Fitting an antibody to the helical surface of SdhE

How do you grip a protein surface that is partly oily and partly charged? That is the problem posed by our target, the FAD assembly factor SdhE from Pseudomonadota. The site lies on helices where leucines and aromatic rings sit beside glutamate, glutamine, arginine and lysine. A binder has to cover the hydrocarbon without stranding polar groups that would otherwise be content in water. Every structure and binding effect we discuss is a computer prediction rather than a laboratory measurement.

Here is the target: MRELDVLLERYLAGSYQFASSQDKAAFEQILALQDPELARYLLAGHEPTDPAIASVVAQISPRPSVR

And here is the starting antibody Fv: VH: QVQLVQSGAEVKKPGASVKVSCKASGYTFTYYAMNWVRQAPGQGLEWMGNIRPIDGETNYNEKFKNRVTMTRDTSTSTVYMELSSLRSEDTAVYYCARSSYLSLAYWGQGTLVTVSS VL: DIVMTQSPDSLAVSLGERATINCKSSQSLFDSFLNKNLLTWYQQKPGQPPKLLIYWASTRHSGVPDRFSGSGSGTDFTLTISSLQAEDVAVYYCQNIESFPYTFGGGTKVEIK

Backbone model:
């Protein structure tokens, strides 16, 4: 899915080089997701239950800021 | 189309500082890391460091630690590299380059810095 | 620092023939999180900035002709130009992108014989 590939490339180009080992491990888990589930998190705004995955999803596809 | 436009050539004396600018256009500035790479005349490429534009976090090559500072201005989509305590060995072309898949896909035109006594 | 060693330093190849450039790293460039070898190849012509050819050891960048290919894993990598053309005269660099500092190889100059 090209939209997902763009978001993943963006994370690699902008964030991965600065990421902790914990974030890299969470990103590995994100890459293992099937496209329908990945689209729910990155495109449809569903929040993952695992806090480590949720943190990296937020970096890939930031939501509008709420104070 | 992605463009990186650098400031013009500079001539400096040993001990001085130089600040090179790199203005980005054609993409969302804060989404992509910017790198600095230099090349002395007739020599190979040397990675100096990078900066994450959204928050200014940097990684510097230890060779330049304490002499290099990389900054950015998100309002002008511009990154800067400042190198202090210049020596003749710092004579080089200095490039900014934007990451893509961890590799340097887009390069500025280069800025010649000449350090001569 | 990861030392990147290229061989040969220069290479003369007849038009239409194969050019082979080697790059060896002092440490593995394999990233287990991405399951990729983080090695990049660049082409540089005189007076120009480097041009990205191949990333992740074997993935051709957009617009790079099919005659360019990358292979290898771990510490040993190869750039191959299957049929050298006149416009391929340049210096070629490998780069470690696995860990800081992102060191380059010393370069390989490719010329027409």
């Amino acid at each position: 899915m090209r939209e997902l590939d763009v978001l993943l490339e963006r994370y690699l180009a902008g964030s991965y080089q600065f990421a902790s080992s914990q974030d890299k491990a969470a990103f590995e888990q994100i890459l293992a997701l099937q496209d329908p589930e990945l689209a729910r998190y990155l495109l449809a705004g569903h929040e993952p239950t695992d806090p480590a995955i949720a943190s990296v999803v937020a970096q890939i596809s930031p939501r509008p800021s709420v104070r | 189309q992605v463009q990186l436009v650098q400031s013009g050539a500079e001539v400096k004396k040993p001990g001085a500082s130089v600040k090179v600018s790199c203005k980005a256009s054609g993409y969302t500035f804060t989404y992509y890391a910017m790198n600095w790479v230099r090349q002395a005349p007739g020599q190979g490429l040397e990675w100096m460091g990078n900066i994450r534009p959204i928050d200014g976090e940097t990684n510097y090559n230890e060779k330049f630690k304490n002499r290099v500072t990389m900054t950015r201005d998100t309002s002008t989509s511009t990154v800067y590299m400042e190198l202090s305590s210049l020596r003749s060995e710092d004579t080089a072309v200095y490039y900014c380059a934007r990451s893509s898949y961890l590799s340097l896909a887009y390069w500025g035109q280069g800025t010649l810095v000449t350090v001569s006594s | 620092d990861i030392v990147m060693t290229q061989s040969p330093d220069s290479l003369a190849v007849s038009l239409g023939e194969r050019a082979t450039i080697n790059c060896k790293s002092s440490q593995s460039l394999f990233d287990s999180f991405l399951n990729k070898n983080l090695l990049t190849w660049y082409q540089q012509k005189p007076g120009q900035p480097p041009k990205l050819l191949i990333y992740w050891a074997s993935t051709r960048h957009s617009g790079v002709p099919d005659r360019f290919s990358g292979s290898g894993s771990g510490t040993d990598f190869t750039l191959t130009i299957s049929s050298l053309q006149a416009e391929d005269v340049a210096v070629y660099y490998c780069q470690n992108i696995e860990s800081f500092p992102y060191t380059f190889g010393g370069g390989t100059k490719v010329e027409i014989k």

We call the antibody's heavy chain HC and its light chain LC, and we number each sequentially, without an antibody numbering scheme. A script chooses the replacements. Each trial is built on the working design, the best so far, and compared with it.

Trial 1. We begin with HC Y31->N, in the first heavy loop, where the tyrosine rests against target R10. This replacement is expected to hurt binding, so we leave it behind. The asparagine still touches R10, but the backbone hydrogen bond from HC Y101 to target E9 disappears. A small amide may simply offer the long arginine less surface to lie on than a ring does.

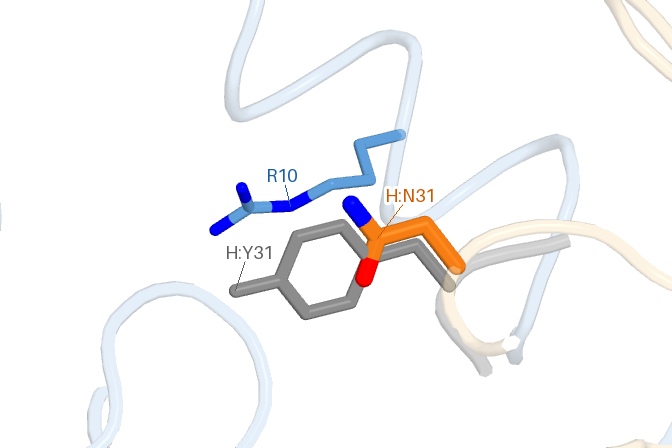
HC Y31->N beside target R10, with the old side chain in gray, the new one in orange and the target in blue. These views use one predicted model apiece and draw its polar contacts as dashes; the description keeps to bonds found in a majority of the models.

Trial 2. Now consider HC E57->W / LC L34->W / LC F100->L. HC E57 lies against target F18, LC L34 meets target L12, Y16 and F27, and LC F100 covers target Q17. The combination is expected to hurt badly and is dropped. No reliable bound arrangement emerges, so we have no new contacts to read. Tryptophan could be too bulky for the space around LC 34, but any of these replacements might be responsible.

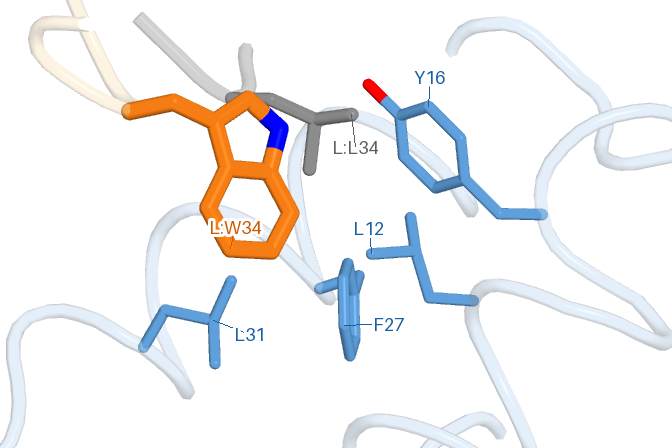
LC L34->W with target L12, Y16, F27 and L31.

Trial 3. In the first light loop, F33 leans on target K24 and A25, and we try LC F33->H. This is expected to help, and it becomes the working design. Histidine keeps those contacts and also reaches target E28, forming a hydrogen bond, although HC Y101 slips off target L12. The likely lesson is that histidine preserves a flat ring while adding a donor for the carboxylate, something phenylalanine cannot supply.

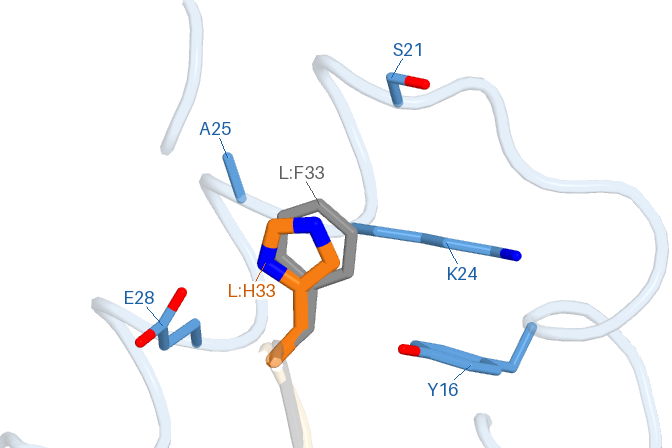
LC F33->H with target Y16, S21, K24, A25 and E28.

Trial 4. Next comes HC R52->Y / HC L102->V. The arginine lies against target F18, while the leucine touches target Y16 and Q17 and hydrogen-bonds to Q17 through its backbone. Together they are expected to hurt severely, and we keep the working design. The complex cannot be modelled with confidence. A rigid ring may fit poorly where flexible arginine sits, though we cannot separate its effect from the valine's.

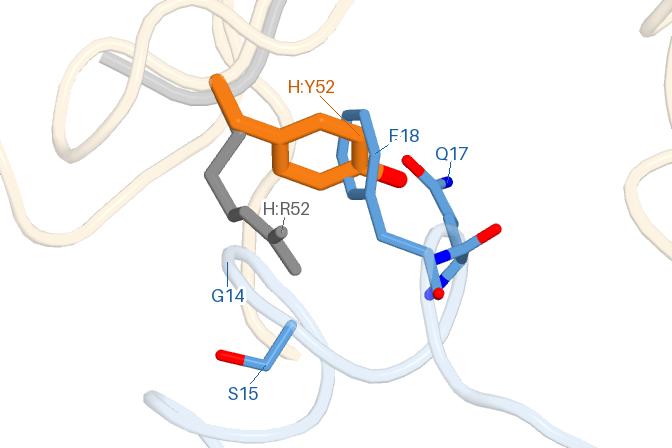
HC R52->Y near target G14, S15, Q17 and F18, with the variant overlaid on the earlier design's pose.

Trial 5. We return to the first heavy loop with HC Y31->F / HC Y32->L. Both tyrosines touch target R10, and Y32 also touches target A13. The pair is expected to hurt a great deal, so both tyrosines stay. Yet the new residues keep those partners, and F31 even reaches target P62. Elsewhere, HC Y101 regains target L12 and HC N50 loses its packing against target F18. These modest shifts do not explain so large a penalty.

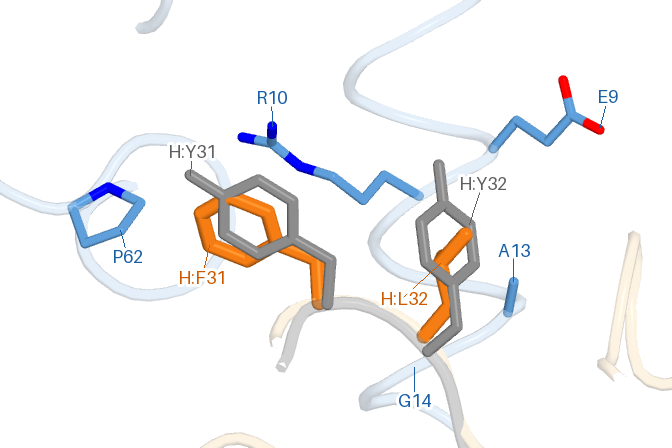
HC Y31->F / HC Y32->L with target E9, R10, A13, G14 and P62.

Trial 6. Take HC T58->Q / HC N59->F / LC H33->N. Both HC residues graze target F18, and N59 also brushes target Q17; the histidine holds target K24, A25 and E28. We expect this set to hurt heavily, and it is discarded. The new HC residues only skim F18, while LC N33 keeps just K24. HC A33 also loses F18, and HC L102 loses its backbone bond to Q17. Giving up the E28 hydrogen bond plausibly contributes, though it is not tested alone.

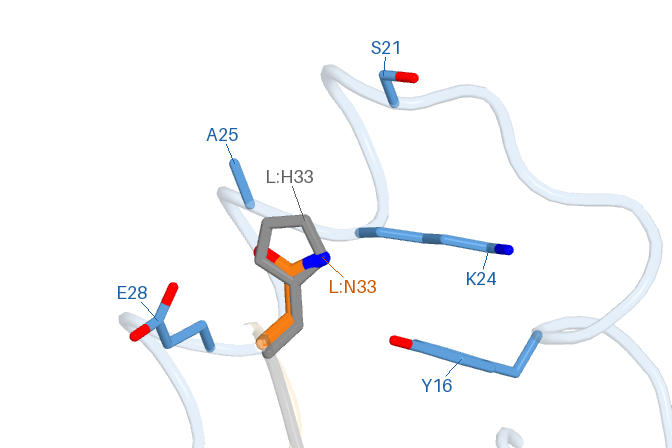
LC H33->N with target Y16, S21, K24, A25 and E28.

Trial 7. HC E57->T shortens a side chain in the second heavy loop that rests on target F18. The expected effect on binding is about nil, so the glutamate remains. Threonine still touches F18, and HC R52 now contacts and hydrogen-bonds to target S15. Apparently this position needs neither length nor negative charge, and an extra modelled hydrogen bond need not bring a gain.

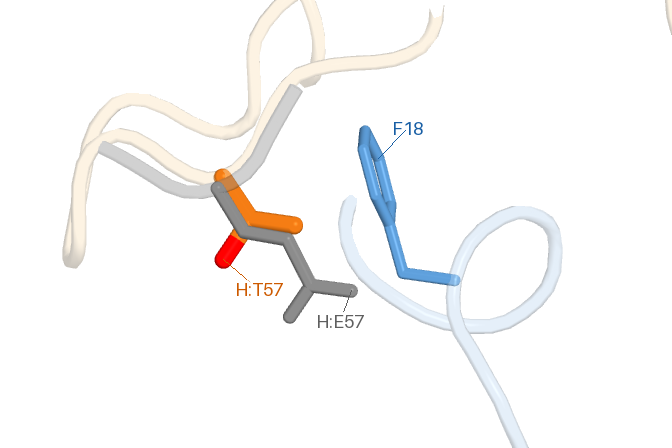
HC E57->T beside target F18.

Trial 8. Here we have HC Y31->E / HC R52->F / LC H33->E, at residues that respectively meet target R10, target F18, and the target patch of K24, A25 and E28. This trio is expected to hurt greatly and goes no further. It yields no trustworthy model of the complex. A glutamate at LC 33 could repel E28, but the HC replacements may matter just as much.

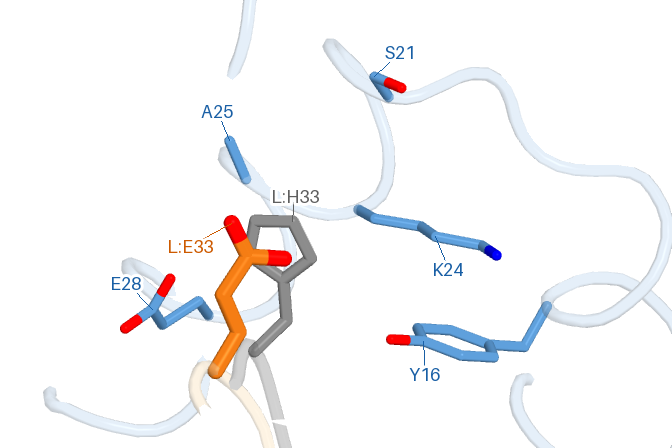
LC H33->E near target Y16, S21, K24, A25 and E28, with the variant superimposed on the earlier design's pose.

Trial 9. Our next pair is HC Y101->S / LC L34->I. The tyrosine touches target E9 and bonds to it through the backbone, and the leucine sits among target L12, Y16 and F27. The prediction is that this helps, so both replacements carry forward. Serine only grazes target E9, L12 and A13, whereas isoleucine keeps the leucine's partners and adds target L31. Around target Q17, HC S99 gains a hydrogen bond, HC L102 loses its backbone bond and LC Y102 loses its packing. A fuller fit to the oily patch is an attractive explanation, but the serine may share the credit.

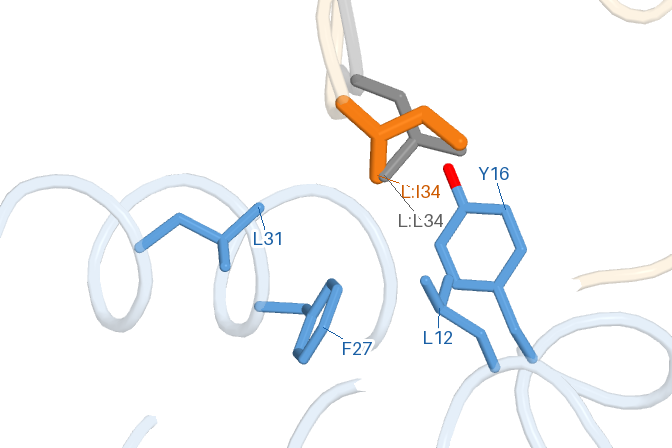
LC L34->I with target L12, Y16, F27 and L31.

Trial 10. HC Y31->W puts a larger ring where tyrosine meets target R10. Binding is expected to stay about the same, and we retain tyrosine. Tryptophan also lies on R10, while at target Q17, LC Y102 regains its packing and HC S99 loses its hydrogen bond. Set beside the asparagine result, this suggests that a broad ring suits the arginine, with no reward for extra size.

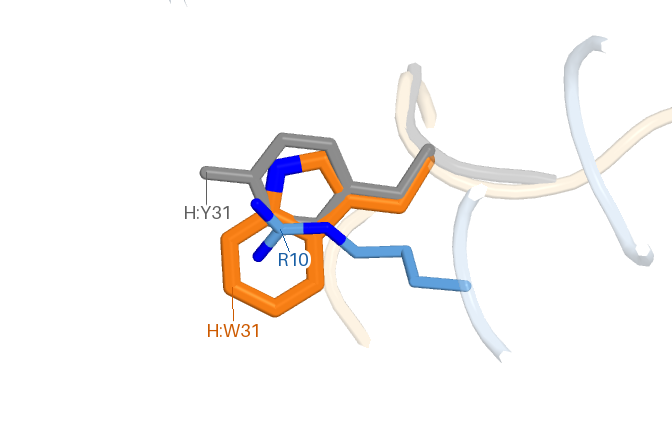
HC Y31->W beside target R10.

Trial 11. Now we try HC E57->Q / HC A105->G / LC I97->M. The glutamate touches target F18; the others, in the third loops of their chains, have no lasting contact with the target. This set is expected to help, and we adopt all of it. Glutamine still meets F18, and the glycine and methionine make no steady contact either, so the contacts do not explain the gain. Removing the charge is a doubtful explanation by itself, since threonine does that without benefit. Subtle changes in loop shape are possible.

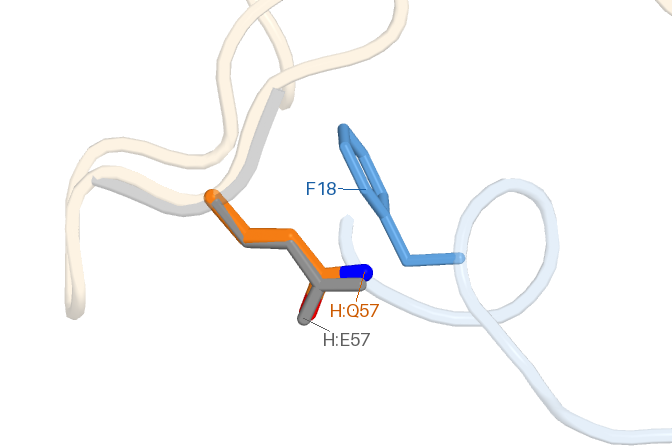
HC E57->Q beside target F18.

Trial 12. In HC L102->I / LC Y102->G, the leucine currently spans target L12, Y16 and Q17, while the tyrosine only brushes Q17. We expect this neither to help nor to hurt appreciably, and the working design stands. Isoleucine keeps the same partners and glycine makes no steady contact. HC N59 loses target F18, and HC S99 loses its bond to Q17. The LC ring seems dispensable here.

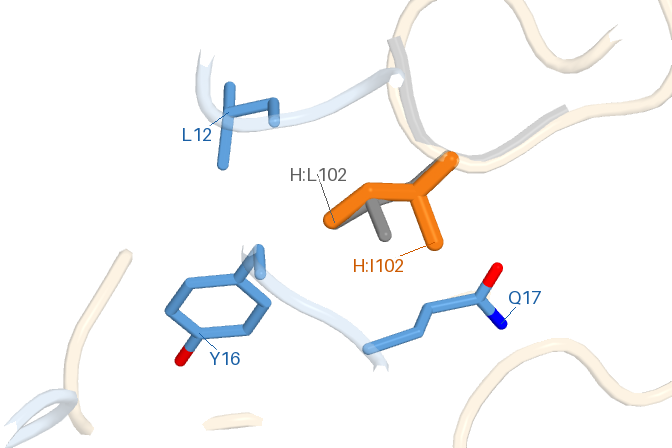
HC L102->I with target L12, Y16 and Q17.

Trial 13. HC I51->D introduces a charge at a residue that scarcely reaches target F18. It is expected to make little difference and is not kept. Aspartate is just as marginal a contact, and LC Y102 settles against target Q17. The position probably contributes little directly, although this says little about how well the antibody would fold.

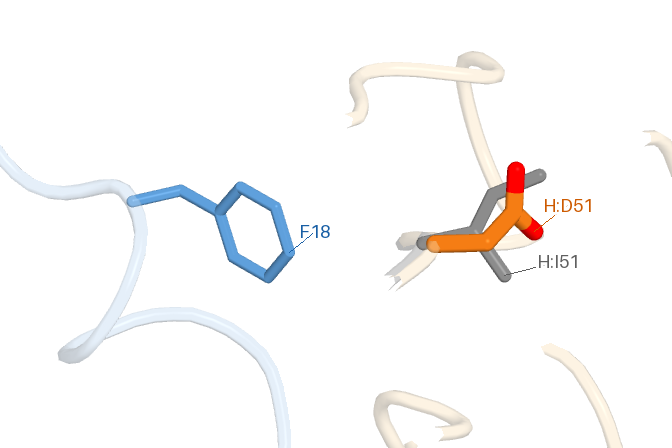
HC I51->D near target F18.

Trial 14. Consider LC I34->T / LC Y102->P. The isoleucine contacts target L12, Y16, F27 and L31, and the tyrosine grazes target Q17. These replacements are expected to hurt, so we set them aside. Threonine retains only Y16, and proline has no steady partner. LC D31 loses its packing on Y16, while Q17 loses both LC F100 and the bond from HC S99. Since glycine is tolerated at LC 102, a smaller, more polar residue on the oily patch is the natural suspect, but proline could also distort its loop.

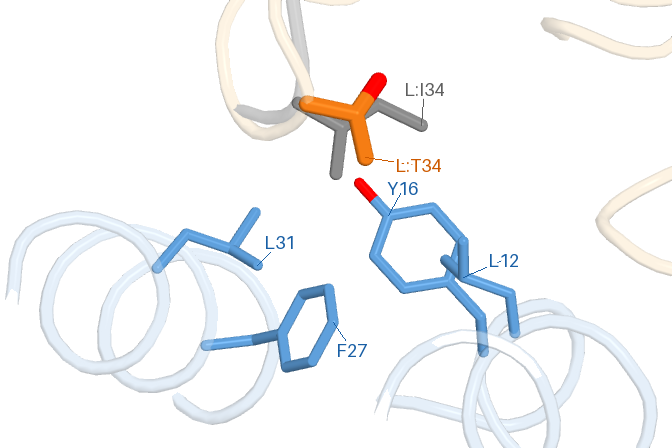
LC I34->T with target L12, Y16, F27 and L31.

Trial 15. We move to HC T58->N / LC D31->E / LC F100->I. The threonine skims target F18, the aspartate touches and hydrogen-bonds to target Y16, and the phenylalanine covers target Q17. Predicted binding is essentially unchanged, and nothing carries forward. Asparagine remains peripheral, and glutamate preserves the Y16 interactions, so either acid seems to serve. Isoleucine lets go of Q17, but LC Y102 moves against it and HC N59 bonds to its backbone, perhaps compensating.

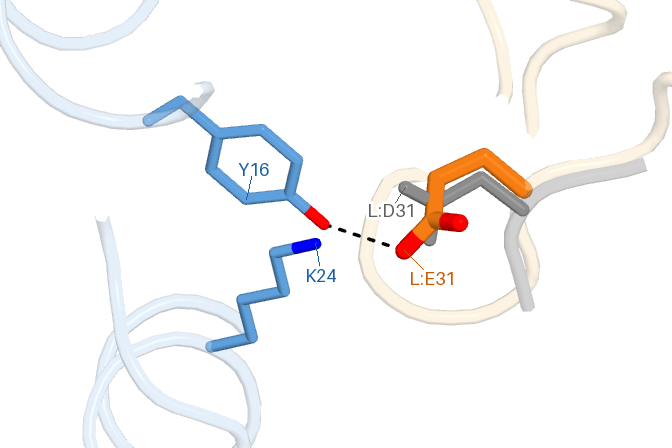
LC D31->E with target Y16 and K24.

Trial 16. HC N35->Y lengthens a residue that only just reaches target Q17. The expected result is a tie, leaving asparagine in place. Tyrosine hydrogen-bonds to Q17 and HC S99 bonds to the backbone of target A13, but LC F100 comes away from Q17. The gains and the loss may roughly cancel.

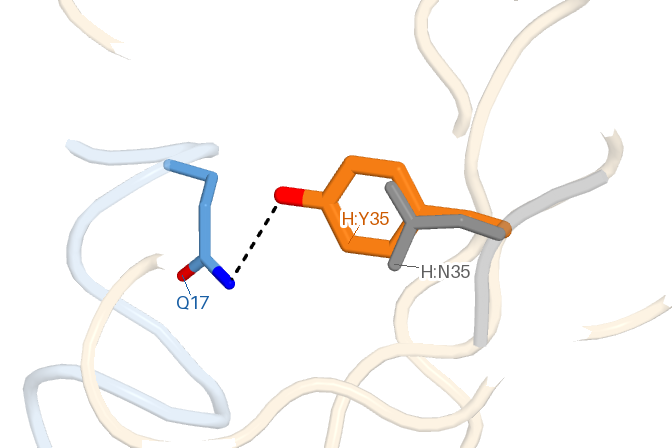
HC N35->Y beside target Q17.

Trial 17. With HC Y32->L / LC F100->S, we replace the ring on target R10 and A13 and the ring on target Q17. No clear help or harm is expected, so the working design holds. Leucine keeps both partners, while serine has no steady contact. LC Y102 again packs against Q17 and HC N59 bonds to its backbone, as HC S99 loses its bond. Notice that the same leucine appears in trial 5. Its tolerance here suggests that the earlier penalty involves HC F31, the pairing or the different background.

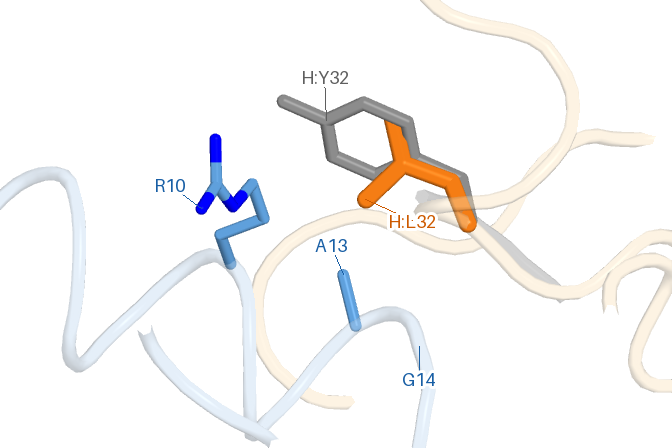
HC Y32->L with target R10, A13 and G14.

Trial 18. HC L102->G removes the side chain that lies across target L12, Y16 and Q17. Binding is expected to remain much the same, and we keep leucine. Glycine makes no steady contact and LC W56 loses L12, while HC S101 gains a hydrogen bond to the backbone of target E9. That bond may offset some lost packing, but evidently a well-connected residue is not always an essential one.

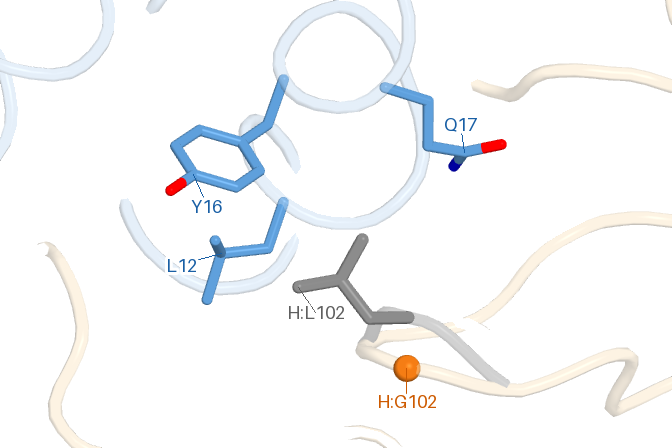
HC L102->G with target L12, Y16 and Q17.

The best design overall is therefore the one from trial 11, carrying HC E57->Q / HC Y101->S / HC A105->G / LC F33->H / LC L34->I / LC I97->M. It is predicted to bind far better than the start, with a confidently modelled interface.

Here is its sequence: VH: QVQLVQSGAEVKKPGASVKVSCKASGYTFTYYAMNWVRQAPGQGLEWMGNIRPIDGQTNYNEKFKNRVTMTRDTSTSTVYMELSSLRSEDTAVYYCARSSSLSLGYWGQGTLVTVSS VL: DIVMTQSPDSLAVSLGERATINCKSSQSLFDSHINKNLLTWYQQKPGQPPKLLIYWASTRHSGVPDRFSGSGSGTDFTLTISSLQAEDVAVYYCQNMESFPYTFGGGTKVEIK

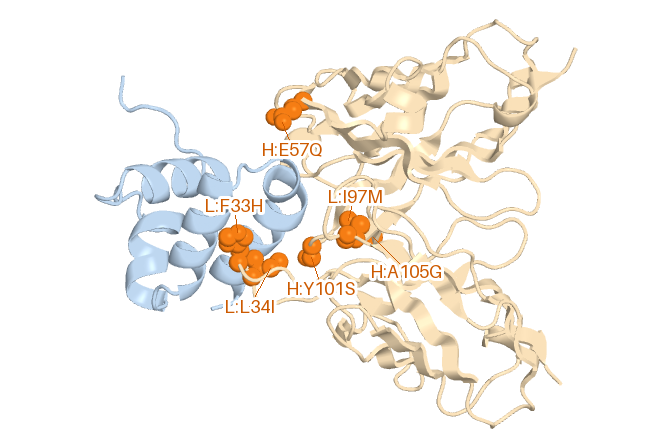
The final complex, with the target in pale blue, the binder in pale orange and side chains that differ from the start as orange spheres.

So what does this target want? The predictions favor histidine at LC 33, resting on target K24 and A25 and hydrogen-bonding to E28; this is our only gain traced to a single replacement. They favor a medium-sized hydrophobe at LC 34 for target L12, Y16, F27 and L31, best seen as isoleucine accompanied by serine at HC 101. They also favor tyrosine or tryptophan at HC 31 against target R10, and accept either acid at LC 31 for target Y16.

The rest of the modelled grip comes from HC A33, whose backbone bonds to that of target A13, from HC N50 and S99, which bond to target Q17, and from HC A33, N50, R52, Q57 and N59 around target F18. LC W56 adds cover on target L12. HC Q57 is favored as a package with HC G105 and LC M97. HC 32, HC 102, LC 100 and LC 102 allow some latitude.

The predictions argue against asparagine at HC 31. More tentatively, because these appear only in combinations, they discourage aromatic rings at HC 52, asparagine or glutamate at LC 33, tryptophan or threonine at LC 34, and replacing HC Y31 and Y32 together with phenylalanine and leucine.